User: The target is aminoglycoside 6-adenylyltransferase from Ktedonobacter sp. SOSP1-52.

Target sequence: MSRQAQSFWYYLLDSVCKLRRGDQWGTRQLFHVTVVPPLIRLLRLEAGATSHWHGYPAPQGIERALSPKRLSQLNACLPASASLNGMADALKNAANLAYEVCSNLATQHSYAWPQELAERVKLTLAR

Starting minibinder: DEDEDEEEEDEEELEEFLRDLRKAAKEGGNPSTLIKEIQKLMVLAFKFLEKKDDNTLTPEEDKRFEEVEEIHREIIHILDEKLEEKDQ

Modelled complex:
């Protein structure tokens, strides 16, 4: 199982739980601290831009490492507001992006990832 | 009343399961065992999320939901630490 994919989807589920409890700041903090870093690492893996993987902050130089499309998708994971709706949209966008990236990595590099968990989380977020 | 008694016994079994899992997590359990247990926690989390969305979650179940969330986070953290140490 890919460690970054495992971390992303498990922490995203935890973030959804906080969201449904109405914990705005808890969701924002958990999302930023635990969900976004593995998402960025998955994007770097897909792009072949792993030079900043372990020795530097994951987001360093990300604007140069990603295609315009992937950078736009990553920017959509920034919450538009601290509100519950703003956080819900951010979590949905992150889930959709990571699902595409994990699917591509699985196809191109035989990456194992928790696809069933990911599908369940996406269904929960769509409600 | 049979179904109610079974639900009470199931809740007691759930409480014991969560207590044992929290203890195993604190004692630095085997990563393979923790992965299996976190999968069971995820089933519970999705059950509670559905009931929360449907407004059918009782106050007692809501307390259990919060406990499941906390234990889930603790186990993910331990797994990340153990797997990171192995990879380095």
């Amino acid at each position: 199982m890919s460690r970054q994919a495992q971390s992303f989807w498990y922490y995203l589920l935890d973030s959804v739980c906080k969201l449904r409890r109405g914990d705005q700041w808890g969701t924002r903090q958990l999302f930023h601290v635990t969900v976004v870093p593995p998402l960025i690492r998955l994007l770097r893996l897909e792009a072949g831009a792993t030079s900043h993987w372990h020795g530097y902050p994951a987001p360093q130089g990300i604007e140069r490492a990603l295609s315009p499309k992937r950078l736009s998708q990553l920017n959509a994971c920034l919450p538009a507001s601290a509100s519950l709706n703003g956080m819900a949209d951010a979590l949905k966008n992150a889930a959709n992006l990571a699902y595409e990236v994990c699917s591509n990595l699985a196809t191109q590099h035989s990456y194992a990832w928790p696809q069933e968990l990911a599908e369940r989380v996406k269904l929960t977020l769509a409600r | 009343d049979e179904d109610e008694d079974e639900e009470e016994e199931d809740e007691e079994e759930l409480e014991e399961f969560l207590r044992d899992l929290r203890k195993a997590a604190k004692e630095g359990g085997n990563p393979s065992t923790l992965i299996k247990e976190i999968q069971k926690l995820m089933v519970l989390a999705f059950k509670f999320l559905e009931k929360k969305d449907d407004n059918t979650l009782t106050p007692e179940e809501d307390k259990r939901f919060e406990e499941v969330e906390e234990i889930h986070r603790e186990i993910i953290h331990i797994l990340d630490e153990k797997l990171e140490e192995k990879d380095q």

All structures and binding outcomes here are computer predictions, not measurements. What do the binder substitutions R73→F and L83→Q do?

Advisor: Together they are predicted to be advantageous, and this variant becomes the working design. On binder helix 3, R73 forms a salt bridge with target D14 but lies near the similarly charged K18. F73 instead rests against target Y11 and L30, and binder H72 gains a hydrogen bond to D14. Q83 touches target R3, as leucine does. An uncharged side chain may suit the Y11 patch better, though neither substitution can be credited alone.

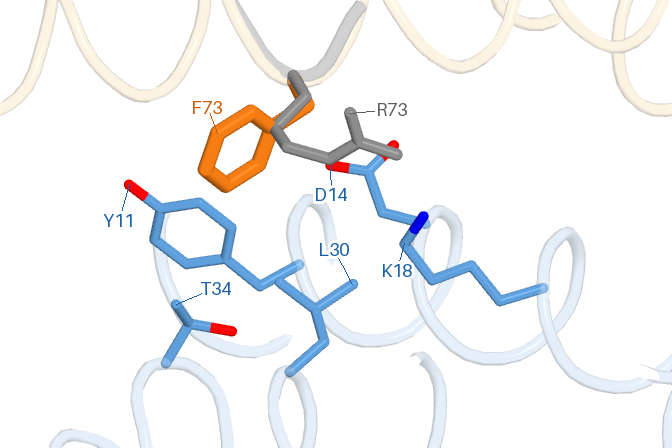
R73→F beside target Y11, D14, K18 and L30, with the old side chain gray, the new one orange and target residues blue. The close-ups each come from a single predicted structure, whose polar contacts are dashed; the text goes by what most predictions agree on, which may be fewer bonds.

User: What about M42→L with E69→N?

Advisor: Predicted affinity falls sharply, and no reliable binding arrangement emerges. In the working design, M42 on helix 2 meets target Y10, L13 and L117, while E69 on helix 3 pairs with target K18 and R21. Branching at 42 or loss of charge at 69 could be responsible.

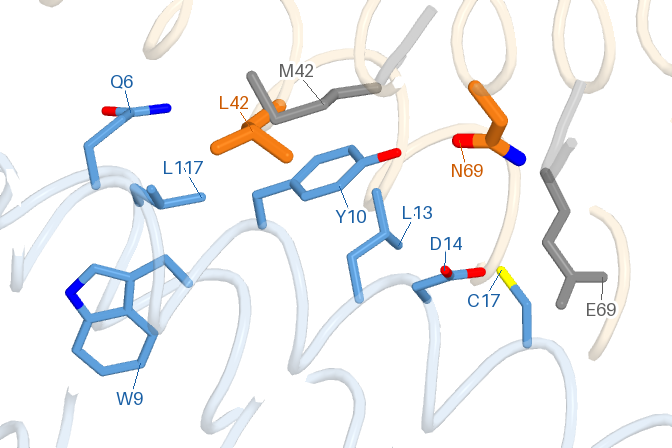
M42→L and E69→N with target Y10, L13, C17 and L117.

User: How do F46→H and D87→N fare?

Advisor: This variant is predicted to bind far worse, and its placement is uncertain. F46 on helix 2 nestles among target L13, L117, R120 and V121, whereas binder D87 has no consistent contact. Putting a polar ring into that largely hydrophobic patch is the likelier cause.

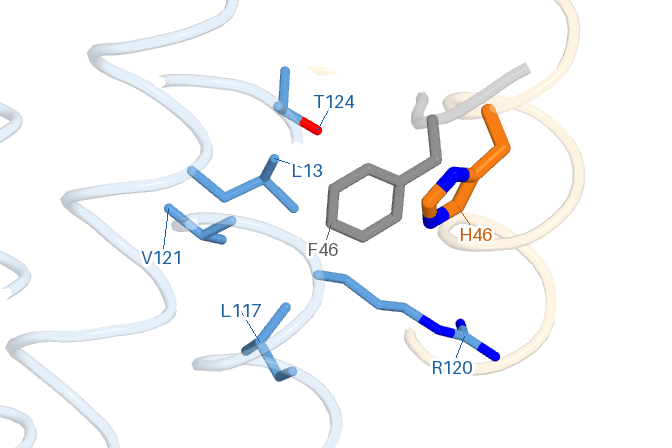
F46→H, overlaid on the working design's pose, among target L13, L117, R120 and V121.

User: And I38→M with E69→N?

Advisor: The pair is predicted to be severely damaging, leaving no dependable complex. I38 on helix 2 only grazes target Y10, while asparagine removes the charge that attracts target K18 and R21. Both variants containing E69→N do poorly, which casts suspicion on it without isolating it.

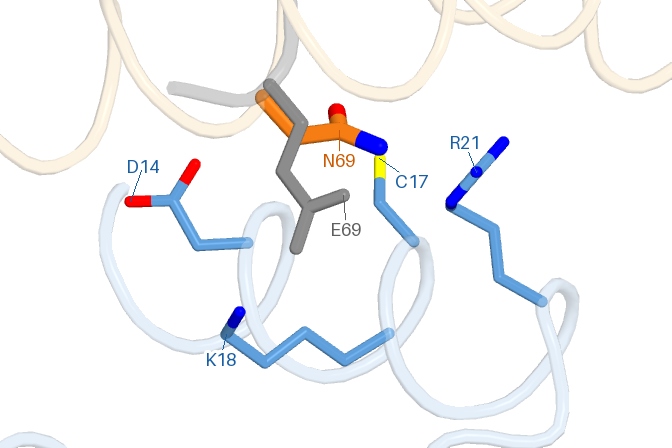
E69→N, overlaid on the working design's pose, near target D14, C17, K18 and R21.

User: What does F65→L do?

Advisor: Predicted binding is essentially unchanged, so F65 stays. Its ring on helix 3 lies against target C17 and R21, while leucine just brushes R21. That packing seems to contribute little.

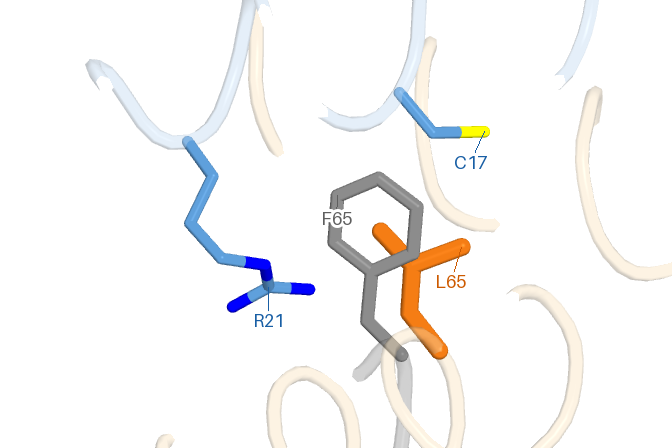
F65→L beside target C17 and R21.

User: What about A45→L?

Advisor: The variant is predicted to bind more tightly and becomes the working design. Alanine on helix 2 scarcely reaches target C17, but leucine contacts both L13 and C17. The larger hydrophobic side chain probably fills spare room, and the gain comes despite binder E69 losing its salt bridge to target R21.

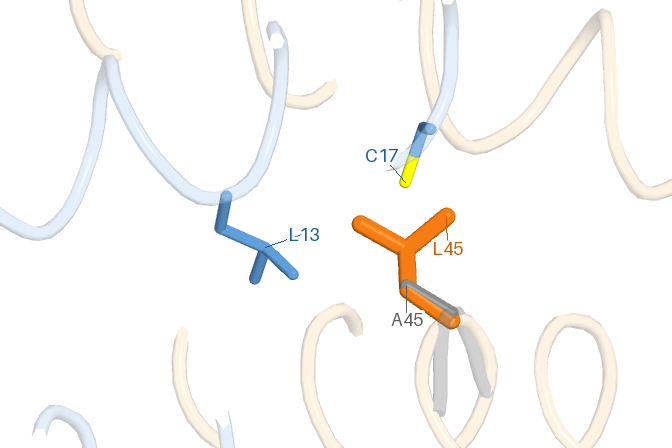
A45→L beside target L13 and C17.

User: What happens with M42→Q and D80→E?

Advisor: Predicted affinity rises, and both are carried forward. Q42 keeps methionine's contacts with target L13 and L117 but loses Y10. On helix 3, E80 retains hydrogen bonds to target S7 and Y11 while giving up a salt bridge to R3. Elsewhere, binder E69 regains its bridge to target R21, and binder D53 and H72 settle against target R20 and L13, respectively. The benefit may come from this wider adjustment, since the substituted residues' own contacts do not explain it.

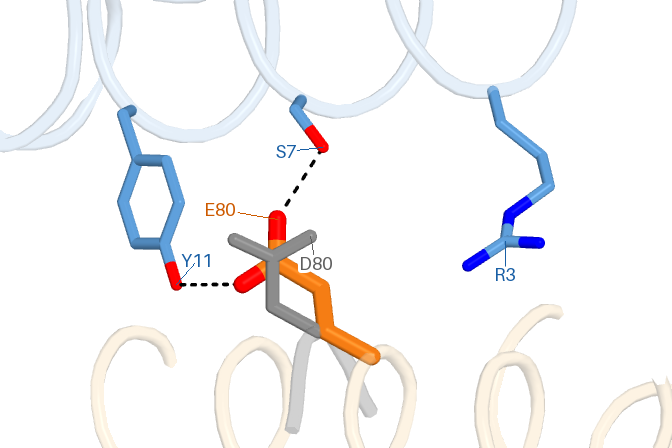
D80→E with target R3, S7 and Y11.

User: How does E50→D fare?

Advisor: It is predicted to be tolerated, without a gain, so E50 remains. Glutamate on helix 2 pairs with target R120, and the shorter aspartate pairs with both R120 and R127. Loss of the bridge between binder E69 and target R21 may offset that addition.

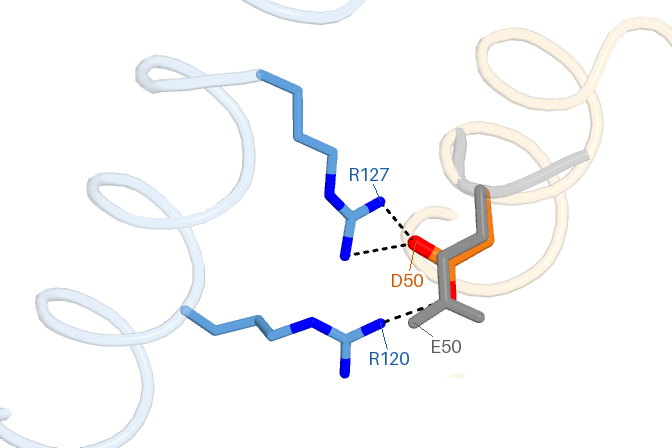
E50→D near target R120 and R127.

User: And E50→D combined with F65→L?

Advisor: Predicted binding stays about level, and neither is kept. D50 again reaches target R120 and R127, while L65 loses the ring's contact with target C17. Each is neutral separately, and combining them reveals no benefit.

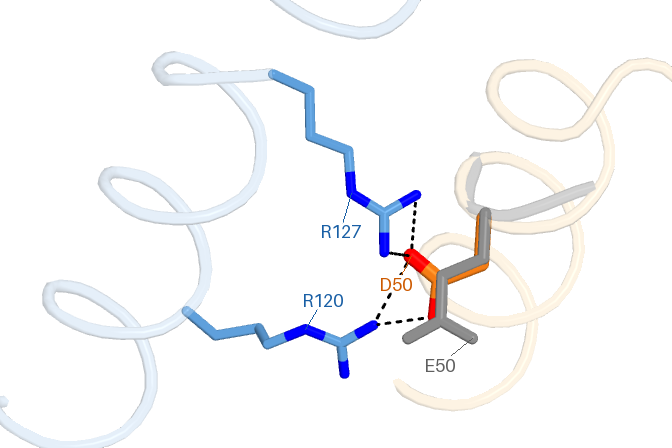
E50→D from this pair, with target R120 and R127.

User: What about E69→D with H77→R?

Advisor: Predicted affinity hardly moves, so the working design stands. D69 keeps the salt bridge to target K18 but loses R21 and approaches the negatively charged D14. R77 on helix 3 makes fuller contact with target Y11 than histidine does. The contrast with the asparagine variants suggests that charge matters more than length at 69.

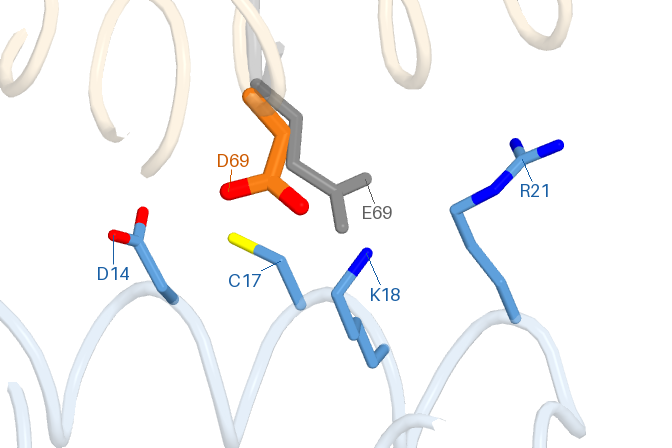
E69→D among target D14, C17, K18 and R21.

User: What do E50→D and I76→V do?

Advisor: They are predicted to be tolerated but are not adopted. Here D50 pairs only with target R120. On helix 3, valine touches target Y10 and Y11 just as isoleucine does, so the smaller hydrophobic group appears sufficient.

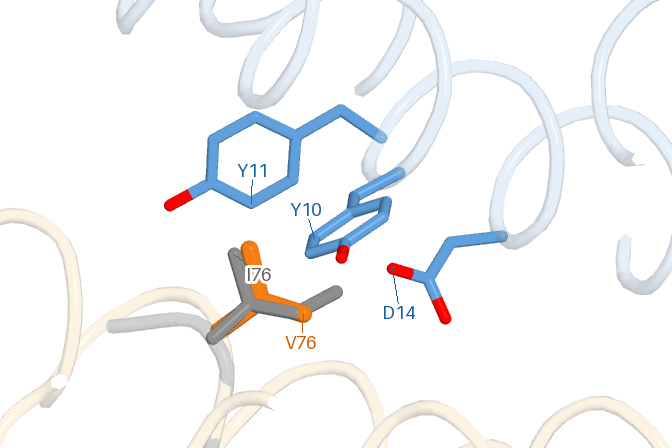
I76→V beside target Y10, Y11 and D14.

User: How about L45→V with F73→H?

Advisor: This variant is predicted to bind about equally well, and the working design is retained. V45 holds target L13 but loses C17. H73 stays against target Y11, gives up L30 and forms a hydrogen bond to D14, which may compensate for the reduced packing.

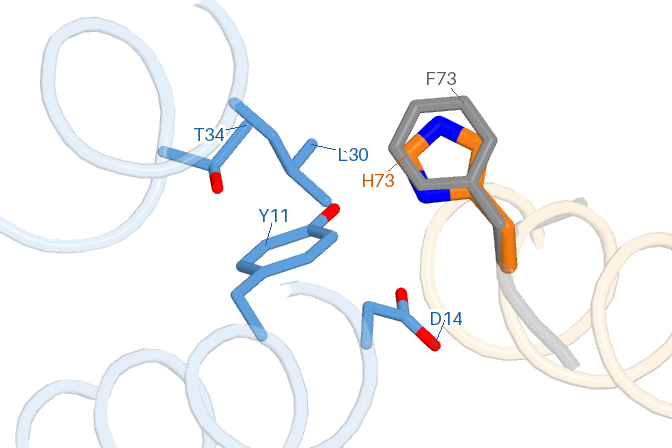
F73→H with target Y11, D14, L30 and T34.

User: And I76→V with H77→R?

Advisor: Predicted binding is effectively unchanged, so neither is carried forward. V76 preserves the contacts with target Y10 and Y11. R77 only skims Y11 this time, suggesting that position 77 is peripheral.

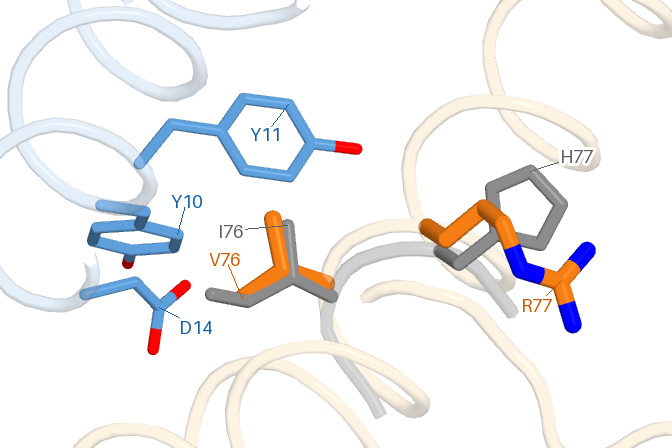
I76→V and H77→R near target Y10, Y11 and D14.

User: What does F73→L do?

Advisor: Leucine is predicted to be tolerated, though F73 stays. Both side chains lie against target Y11, D14 and L30, so this patch apparently does not require an aromatic ring.

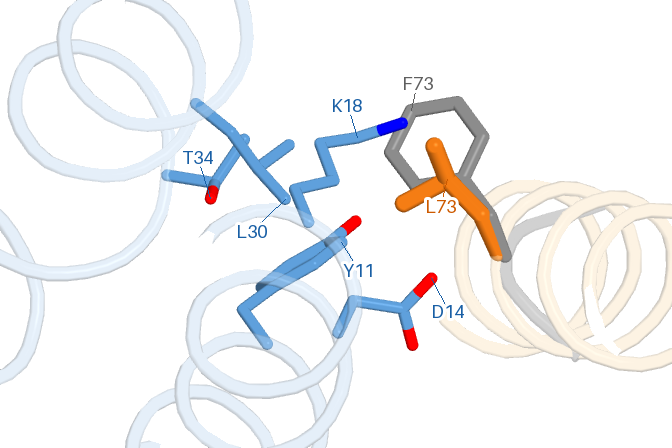
F73→L among target Y11, D14, K18 and L30.

User: How does F65→L alone fare in the current working design?

Advisor: Predicted affinity holds roughly steady, and F65 is kept. Leucine again loses target C17 and hardly reaches R21, supporting the idea that the ring is dispensable.

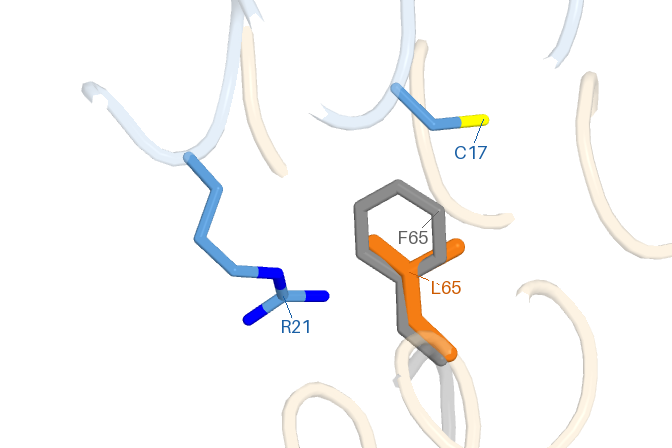
F65→L with target C17 and R21.

User: What about E69→D with I76→V?

Advisor: The pair leaves predicted binding much the same and is not adopted. D69 keeps target C17 and K18 but loses R21, while V76 still meets target Y10 and Y11. Shortening both seems acceptable when each retains its chemical character.

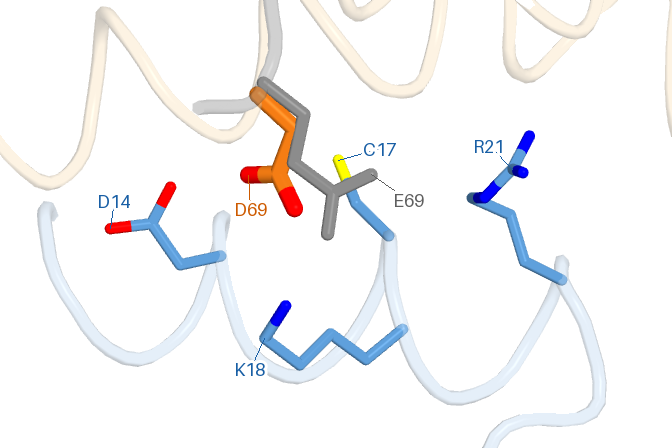
E69→D beside target D14, C17, K18 and R21.

User: Which design is best overall?

Advisor: The working design carrying M42→Q, A45→L, R73→F, D80→E and L83→Q is predicted to bind far better than the starting one, with a confidently modelled interface.

Its sequence: DEDEDEEEEDEEELEEFLRDLRKAAKEGGNPSTLIKEIQKLQVLLFKFLEKKDDNTLTPEEDKRFEEVEEIHFEIIHILEEKQEEKDQ

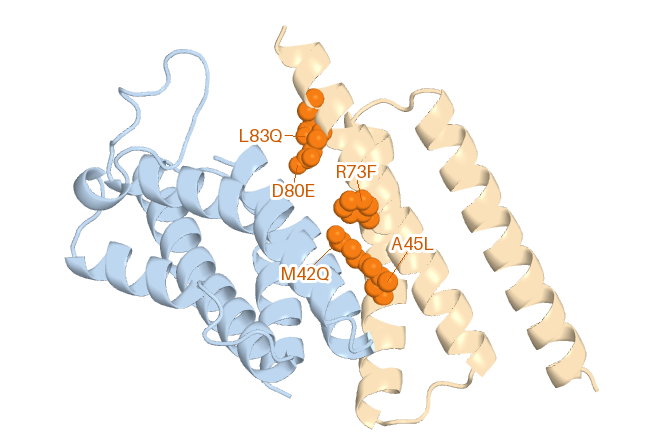
The whole final complex, with the target pale blue, the binder pale orange and side chains that differ from the start as orange spheres.

User: What does this target want from a binder?

Advisor: The predictions favor a hydrophobic center bordered by acidic and polar residues. On binder helix 2, L45, F46 and L49 cover the patch around target L13, C17, L117 and V121. A hydrophobic residue larger than alanine at 45 is the only gain traced to a single substitution. Glutamine fits at 42, while E50 and D53 complement target R120, R20 and R127.

On helix 3, the predictions favor an acid at 69 facing target K18, an uncharged residue such as phenylalanine or leucine at 73, and isoleucine or valine at 76 against target Y10 and Y11. Binder E80 supplies hydrogen bonds to target S7 and Y11, and binder Q83 to target Q6. Positions 50, 65 and 77 accept the alternatives tried without predicted benefit.

The substitutions to avoid are chiefly E69→N and F46→H, though each appears only alongside another change. Their partners M42→L, I38→M and D87→N remain unresolved.